Client: My starting design is a nanobody against a periplasmic protein from Campylobacterales. How does it sit?

Target sequence: MKHIFLHSLFLLTLLNANNLLNDFSKYPAQIYQGKHKISQDYKCANTECRDINGKLVDLKINFAGKYSIIPHSCGTGCRFYSLLDKQSGNDDYMILSRFNTTPDTNNKDSIDILLSQKDSNLLIAQYEYHNGTCKQEKFIFDGKKLKSITKVLESCNEQ

Starting nanobody: QVQLVESGGGLVQPGGSLRLSCAASGFTGDIFFYAWFRQAPGKEREGVSWLFLDPRARTYVDSVKDRFTISRHNANNTVYLQMNMLKPEDTAIYYCAALAEVEEGGGPRMKFYWGQGTQVTVSS

Predicted starting complex, target first:
Amino acid sequence: MKHIFLHSLFLLTLLNANNLLNDFSKYPAQIYQGKHKISQDYKCANTECRDINGKLVDLKINFAGKYSIIPHSCGTGCRFYSLLDKQSGNDDYMILSRFNTTPDTNNKDSIDILLSQKDSNLLIAQYEYHNGTCKQEKFIFDGKKLKSITKVLESCNEQ
Amino acid sequence: QVQLVESGGGLVQPGGSLRLSCAASGFTGDIFFYAWFRQAPGKEREGVSWLFLDPRARTYVDSVKDRFTISRHNANNTVYLQMNMLKPEDTAIYYCAALAEVEEGGGPRMKFYWGQGTQVTVSS
């Protein structure tokens, strides 16, 4: 059974999980089989890796065949993302920057959850609001940029 | 050539204050954030505070919240860390850092830049 990688601490329903697996399968990516390279900014010892901020991170491929989407904690209510290319070792901070969250993000009324699969070019942004509303936006990664392929969907149960 | 030069470290008693400065120069691309990091003896380097430039935001690890303030003087490209109510556990080498865009072969990339560090010692 293929695993859906969650980049923050959230629970998925069984119905939502089936819909997500179907979505991811529509945009397959070839899994990189070569030697993994890691940016020098990570400090790895034994089985643990720490990011630039000194926080434990998981560097396993979780997106588009060769990438690791990595959330970096910068204090309570603060998170920024990088996209680590395990083929080159390059760690990019720009491609996912629209999903960064800080305490002073005054227009955000949602928690942004990134959903990905190791062998898929699809990225799903799930927007969870305080009132219980859940919305989604879907993107395809082309190796350089994220391209939106949907409008913001007004439910997280759409196919 | 990008340079980050820290100053303002020293020896201070518990409860005291210090103001660290970081003079920044030589950036050719956009700066994503400035930050202060610290490394205590026998420990890994850790983030302390971040100043994001667009949108502008300041954030802190919980252990320094309400005691430390990150700021930037717009005219002279100097980033500060005001450290109040200092504790012995704040003893560390403090590093200024920046994450910024740079043009390297194959197009623009994001790169971390590091200062050389300034020692802060909090001891009675």

Consultant: All structures and binding effects here are computed, not measured, and numbering runs sequentially along each chain. In CDR2, W50, F52 and T59 gather around the target's C74, with T59 hydrogen-bonding to its backbone. In CDR3, L99, M110 and F112 lie against target Y93. CDR1's F33 meets target F80, while framework residues F37 and W114 cover target I52. Each mutant is compared with the reference, the best design so far.

Client: Up, down or flat: binding after V to F at position 102 and P to L at position 108?

Consultant: Up, by prediction, so this becomes the reference. Neither CDR3 position touches the target steadily before or after, leaving the gain unexplained by contacts.

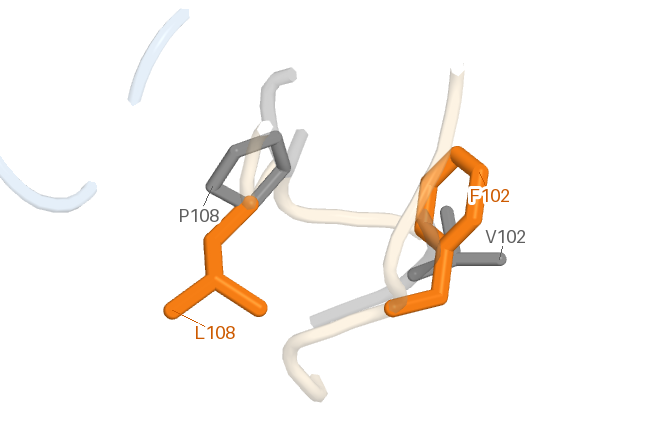
V to F at 102 and P to L at 108, with old side chains gray, new ones orange and no target residue (blue in other close-ups) near enough to draw. In every panel, a dashed line is a polar contact in that particular model; the description keeps to bonds found in a majority of the models.

Client: Is T to I at position 59 with R to H at position 109 an upgrade or a downgrade?

Consultant: A large predicted downgrade, with no reliable pose. In the reference, T59 hydrogen-bonds to target C74 and R109 to target N90. Isoleucine lacks threonine's hydroxyl and histidine has less reach than arginine, so either could matter.

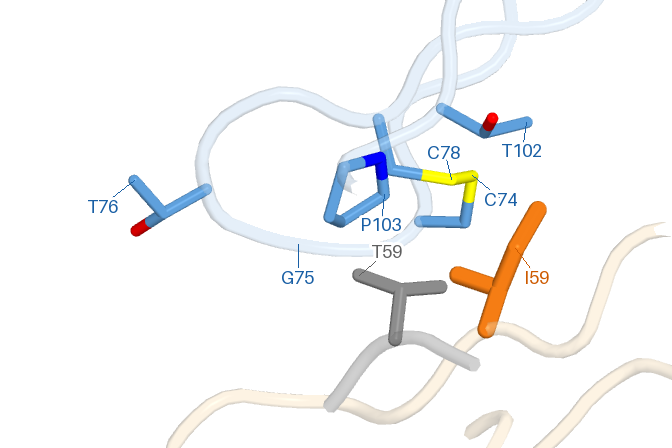
T to I at 59, near target C74, C78 and P103.

Client: Should I worry about F to Y at position 32, L to P at position 53 and G to V at position 107?

Consultant: No, predicted binding improves, and all three carry forward. F32 only grazed target S97, whereas Y32 hydrogen-bonds to target N100, plausibly through its added hydroxyl. P53 makes no steady contact and V107 brushes target K144. The binder also gains backbone bonds from R45 to target G54 and M110 to target D92, so credit is hard to assign.

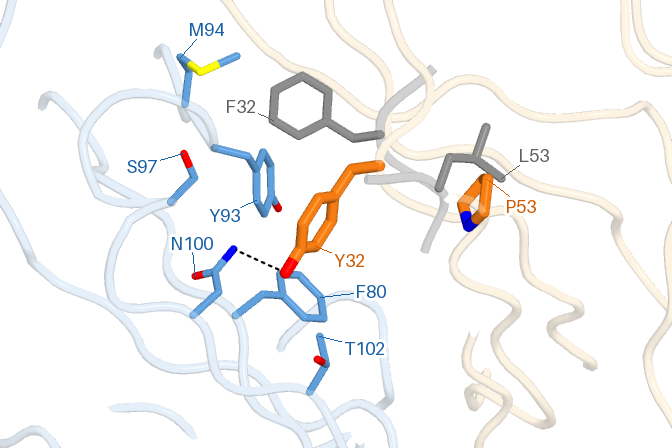
F to Y at 32 and L to P at 53, near target S97, N100 and T102.

Client: Are F to Y at position 33 and P to L at position 55 likely to be harmful?

Consultant: Yes, predicted binding falls sharply and no convincing pose emerges. F33 rested on target F80, and P55 on target D104. A hydroxyl may suit that aromatic contact poorly, or losing proline may loosen CDR2.

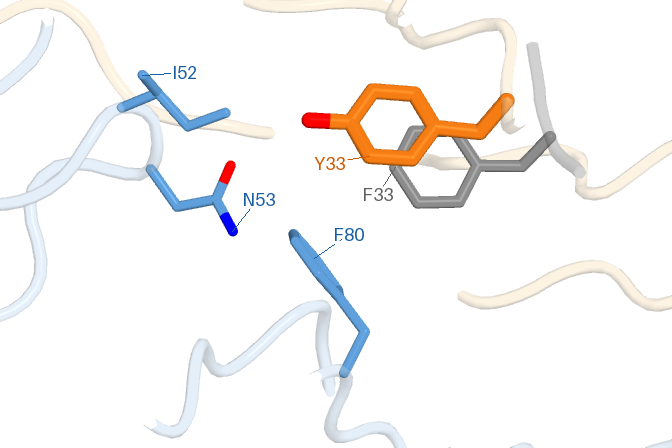
F to Y at 33, near target I52, N53 and F80.

Client: Weaker or stronger with P to N at position 55, T to V at position 59 and R to W at position 109?

Consultant: Much weaker, the predictions say. N55 finds a hydrogen bond to target P103's backbone, but V59 loses the one to target C74. W109 only skims target D92, where arginine packed, and Y32 leaves target N100 for other partners.

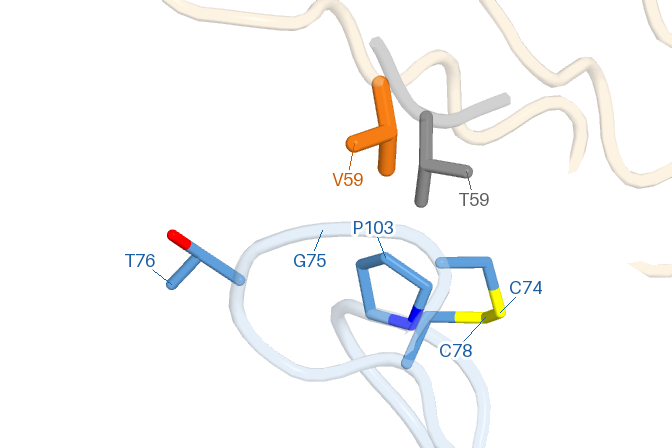
T to V at 59, near target C74, G75 and P103.

Client: Verdict on W to F at position 50 and L to M at position 108?

Consultant: Neutral in prediction, so the reference stays. F50 packs against target C74 as tryptophan did, suggesting a smaller aromatic ring suffices. M108 touches target M94 more lightly than the reference's leucine.

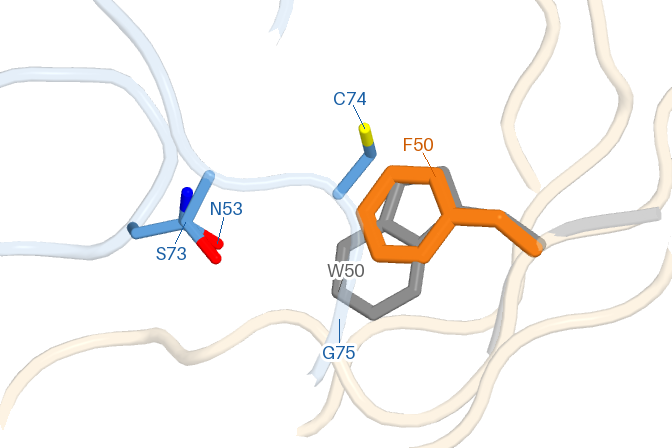
W to F at 50, near target N53 and C74.

Client: Up, down or flat after W to I at position 50 and M to V at position 110?

Consultant: Far down, as computed, without a dependable pose. W50 covered target C74, while M110 packed against target Y93 and M94 and made backbone bonds to D92 and Y93. Shorter, branched side chains may fill these sites poorly.

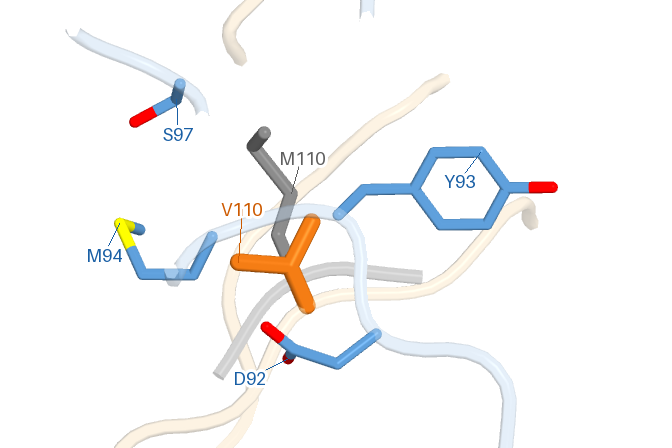
M to V at 110, with the mutant laid onto the earlier pose, near target D92, Y93 and M94.

Client: Upgrade or downgrade: T to S at position 59, L to Y at position 99 and V to Q at position 107?

Consultant: A steep predicted downgrade, and the pose moves. S59 keeps the bond to target C74, so that bond alone is insufficient. Y99 still meets target Y93 but trades F80 for I52, perhaps because it is bulkier. Q107 loses the light touch on target K144.

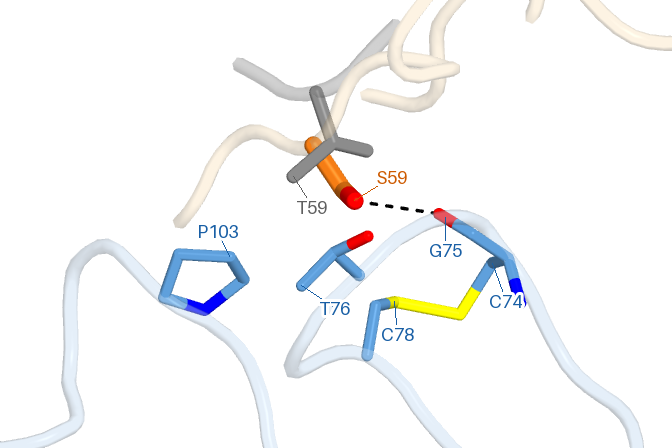
T to S at 59, near target C74, C78 and P103.

Client: Should I worry about Y to D at position 32, L to Q at position 108 and R to E at position 109?

Consultant: Yes, predicted binding is far worse, with no trustworthy pose. The ring that met target N100 is gone, and a polar group replaces the leucine on target M94. E109 may also be repelled by target D92, which suited a positive arginine.

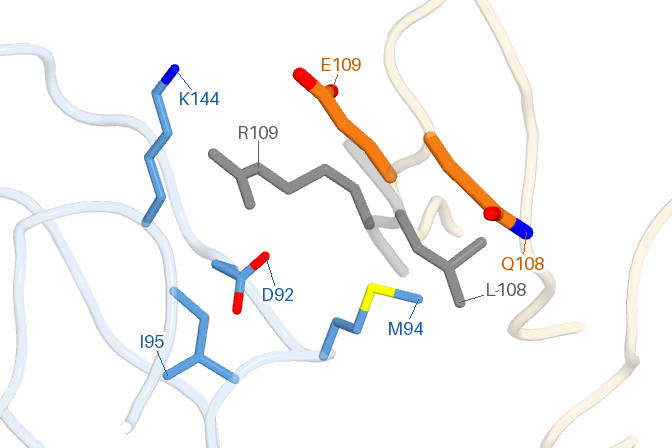
L to Q at 108 and R to E at 109, near target D92 and M94.

Client: Are T to V at position 59 and R to K at position 109 likely to be harmful?

Consultant: Yes, severely so in prediction. V59 still packs against target P103 but has no hydroxyl for target C74. K109 keeps the charge yet leaves target D92. Even these conservative mutations are costly together, though their shares are unknown.

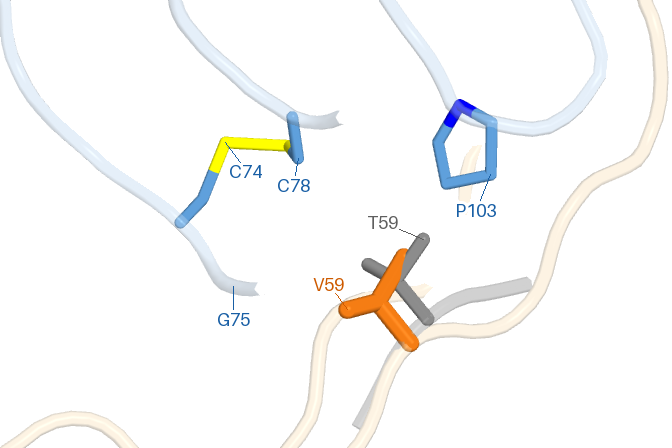
T to V at 59, near target C74, C78 and P103.

Client: Weaker or stronger with Y to V at position 32, W to Y at position 50 and L to Y at position 108?

Consultant: Much weaker, as modelled, in a shifted pose. Y50 keeps target C74 and adds a hydrogen bond to N53. However, V32 exchanges the bond to target N100 for packing on M94, which position 108 no longer touches.

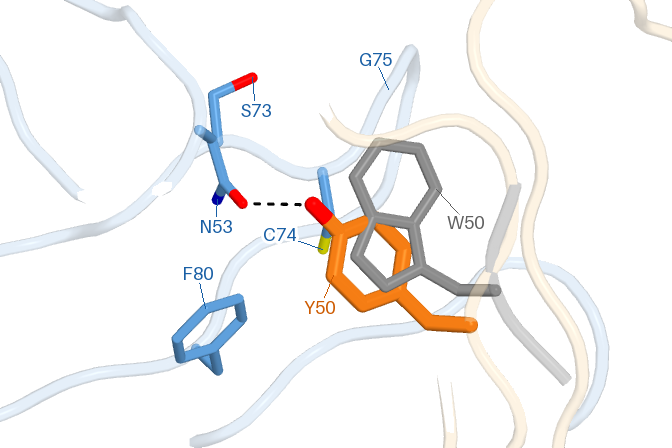
W to Y at 50, near target N53 and C74.

Client: Verdict on Y to A at position 32 and P to I at position 55?

Consultant: Predicted to be detrimental. A32, with no ring or hydroxyl, loses target N100, and I55 moves from target D104 to N100 and T105. The binder repositions, and T59 loses its bond to target C74.

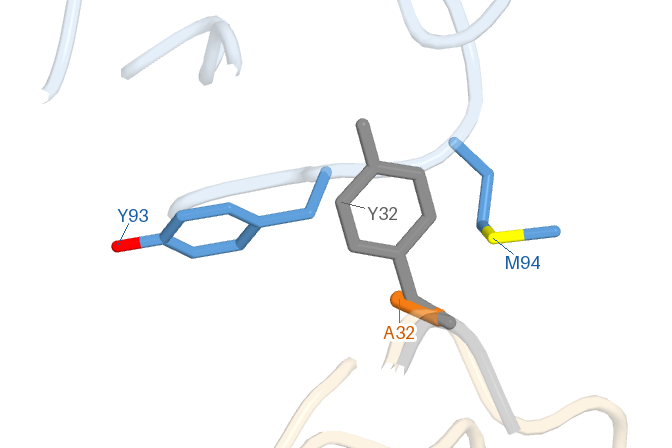
Y to A at 32, with the old binder laid onto the new pose, near target Y93 and M94.

Client: Up, down or flat after Y to Q at position 32 and W to I at position 50?

Consultant: Sharply down in prediction, with no credible pose. The rings that met target N100 and C74 are both removed. Both mutants carrying I50 lack a reliable pose, hinting that this position needs an aromatic, though neither isolates it.

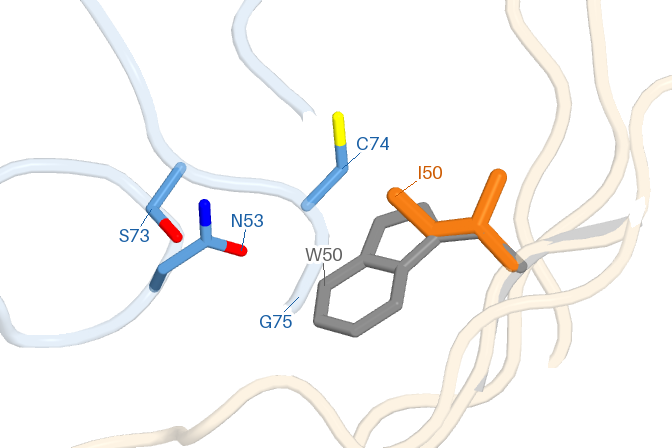
W to I at 50, with the mutant laid onto the earlier pose, near target N53 and C74.

Client: Upgrade or downgrade: Y to S at position 32, R to V at position 58 and R to L at position 109?

Consultant: A predicted downgrade. S32 has a hydroxyl but seems too short to bond with target N100. L109 gives up target D92 and merely brushes M94. Position 58 has no steady contact either way.

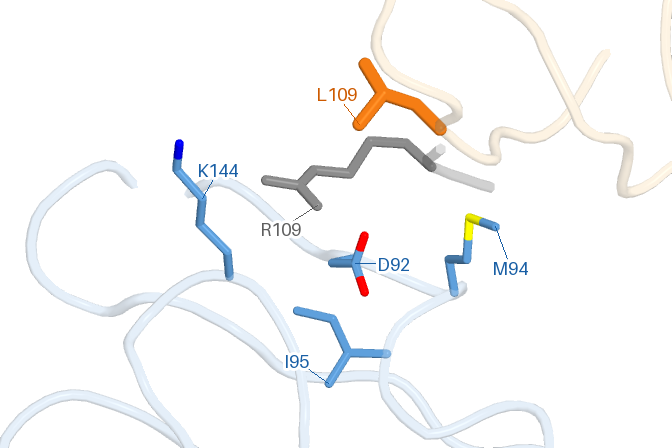
R to L at 109, near target D92 and M94.

Client: Should I worry about Y to M at position 32 and F to M at position 112?

Consultant: Yes, binding is predicted to worsen. M32 only grazes target N100. In CDR3, F112 bridged target I52, F80 and Y93, while M112 keeps just I52, suggesting that a broad ring covers this hydrophobic patch better.

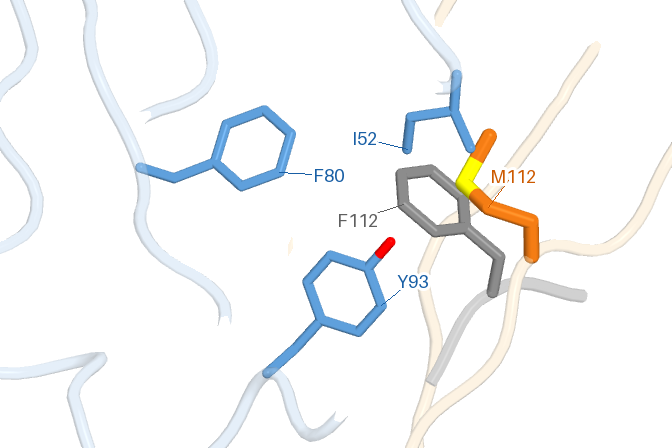
F to M at 112, near target I52, F80 and Y93.

Client: Are R to G at position 56 and R to T at position 58 likely to be harmful?

Consultant: No, they are predicted to help, and this becomes the reference. Neither CDR2 position contacts the target steadily before or after, so the effect may be indirect, through loop shape or charge. Elsewhere, the binder's R45 gains contact with target I52, and its D62 hydrogen-bonds to target T76.

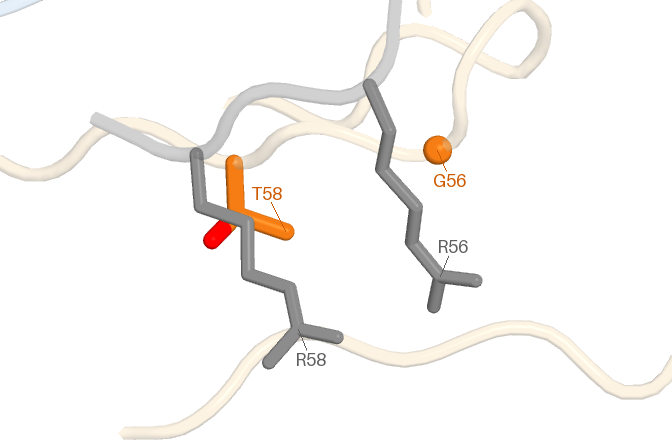
R to G at 56 and R to T at 58, with no target residue near enough to draw.

Client: Weaker or stronger with Y to R at position 32 and V to I at position 107?

Consultant: Much weaker, by prediction. Y32 hydrogen-bonds to both target N100 and T102 in this reference, whereas R32 just skims M94 and S97. I107 loses the touch on target K144, and the binder's E44 loses a salt bridge to target R50.

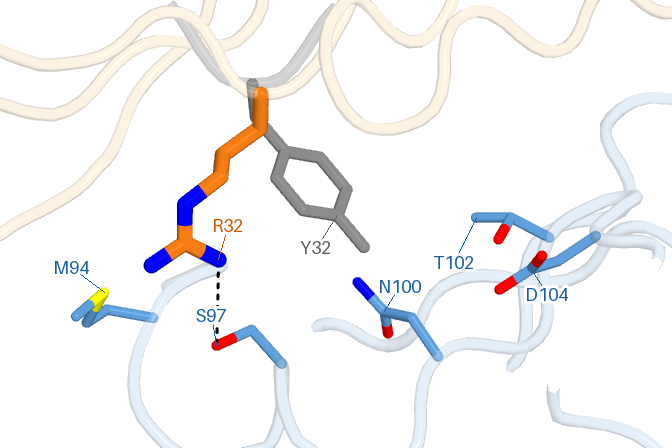
Y to R at 32, near target M94, S97, N100 and T102.

Client: Which design comes out best?

Consultant: The current reference, with a confidently modelled interface and far better predicted binding than the start. It carries Y32, P53, G56, T58, F102, V107 and L108.

Final nanobody: QVQLVESGGGLVQPGGSLRLSCAASGFTGDIYFYAWFRQAPGKEREGVSWLFPDPGATTYVDSVKDRFTISRHNANNTVYLQMNMLKPEDTAIYYCAALAEFEEGGVLRMKFYWGQGTQVTVSS

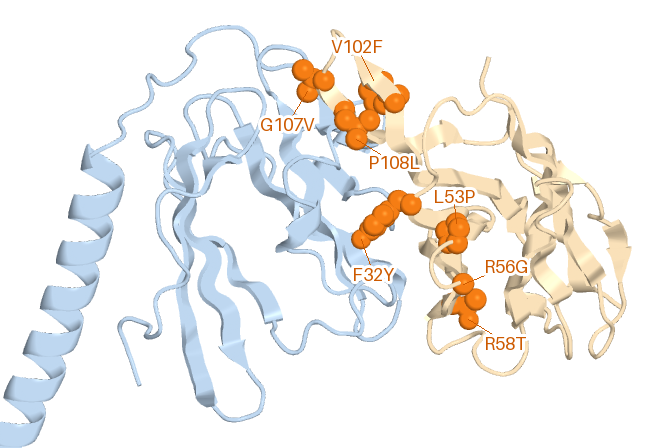
The final complex, with the target pale blue, the binder pale orange and side chains that differ from the start as orange spheres.

Client: What does this target want from a binder?

Consultant: Mutations always come in groups here, so single-position preferences are inferences. The predictions favor hydrophobic cover for the target's I52, F80, Y93 and M94, supplied by the binder's F33, F37, L99, L108, M110 and F112. Around target C74, they favor tryptophan or phenylalanine at binder position 50, F52 alongside, and threonine at 59 to bond with the backbone.

They also favor tyrosine at 32, reaching target N100 and T102, proline at 55 beside target D104, and arginine at 109 beside target D92. The binder's E44 and R45 add polar framework contacts. They disfavor mutants that replace Y32, T59 or R109, even conservatively, or remove the rings at 50 and 112. Positions without steady contacts still deserve attention, since two predicted gains come from mutating only such residues.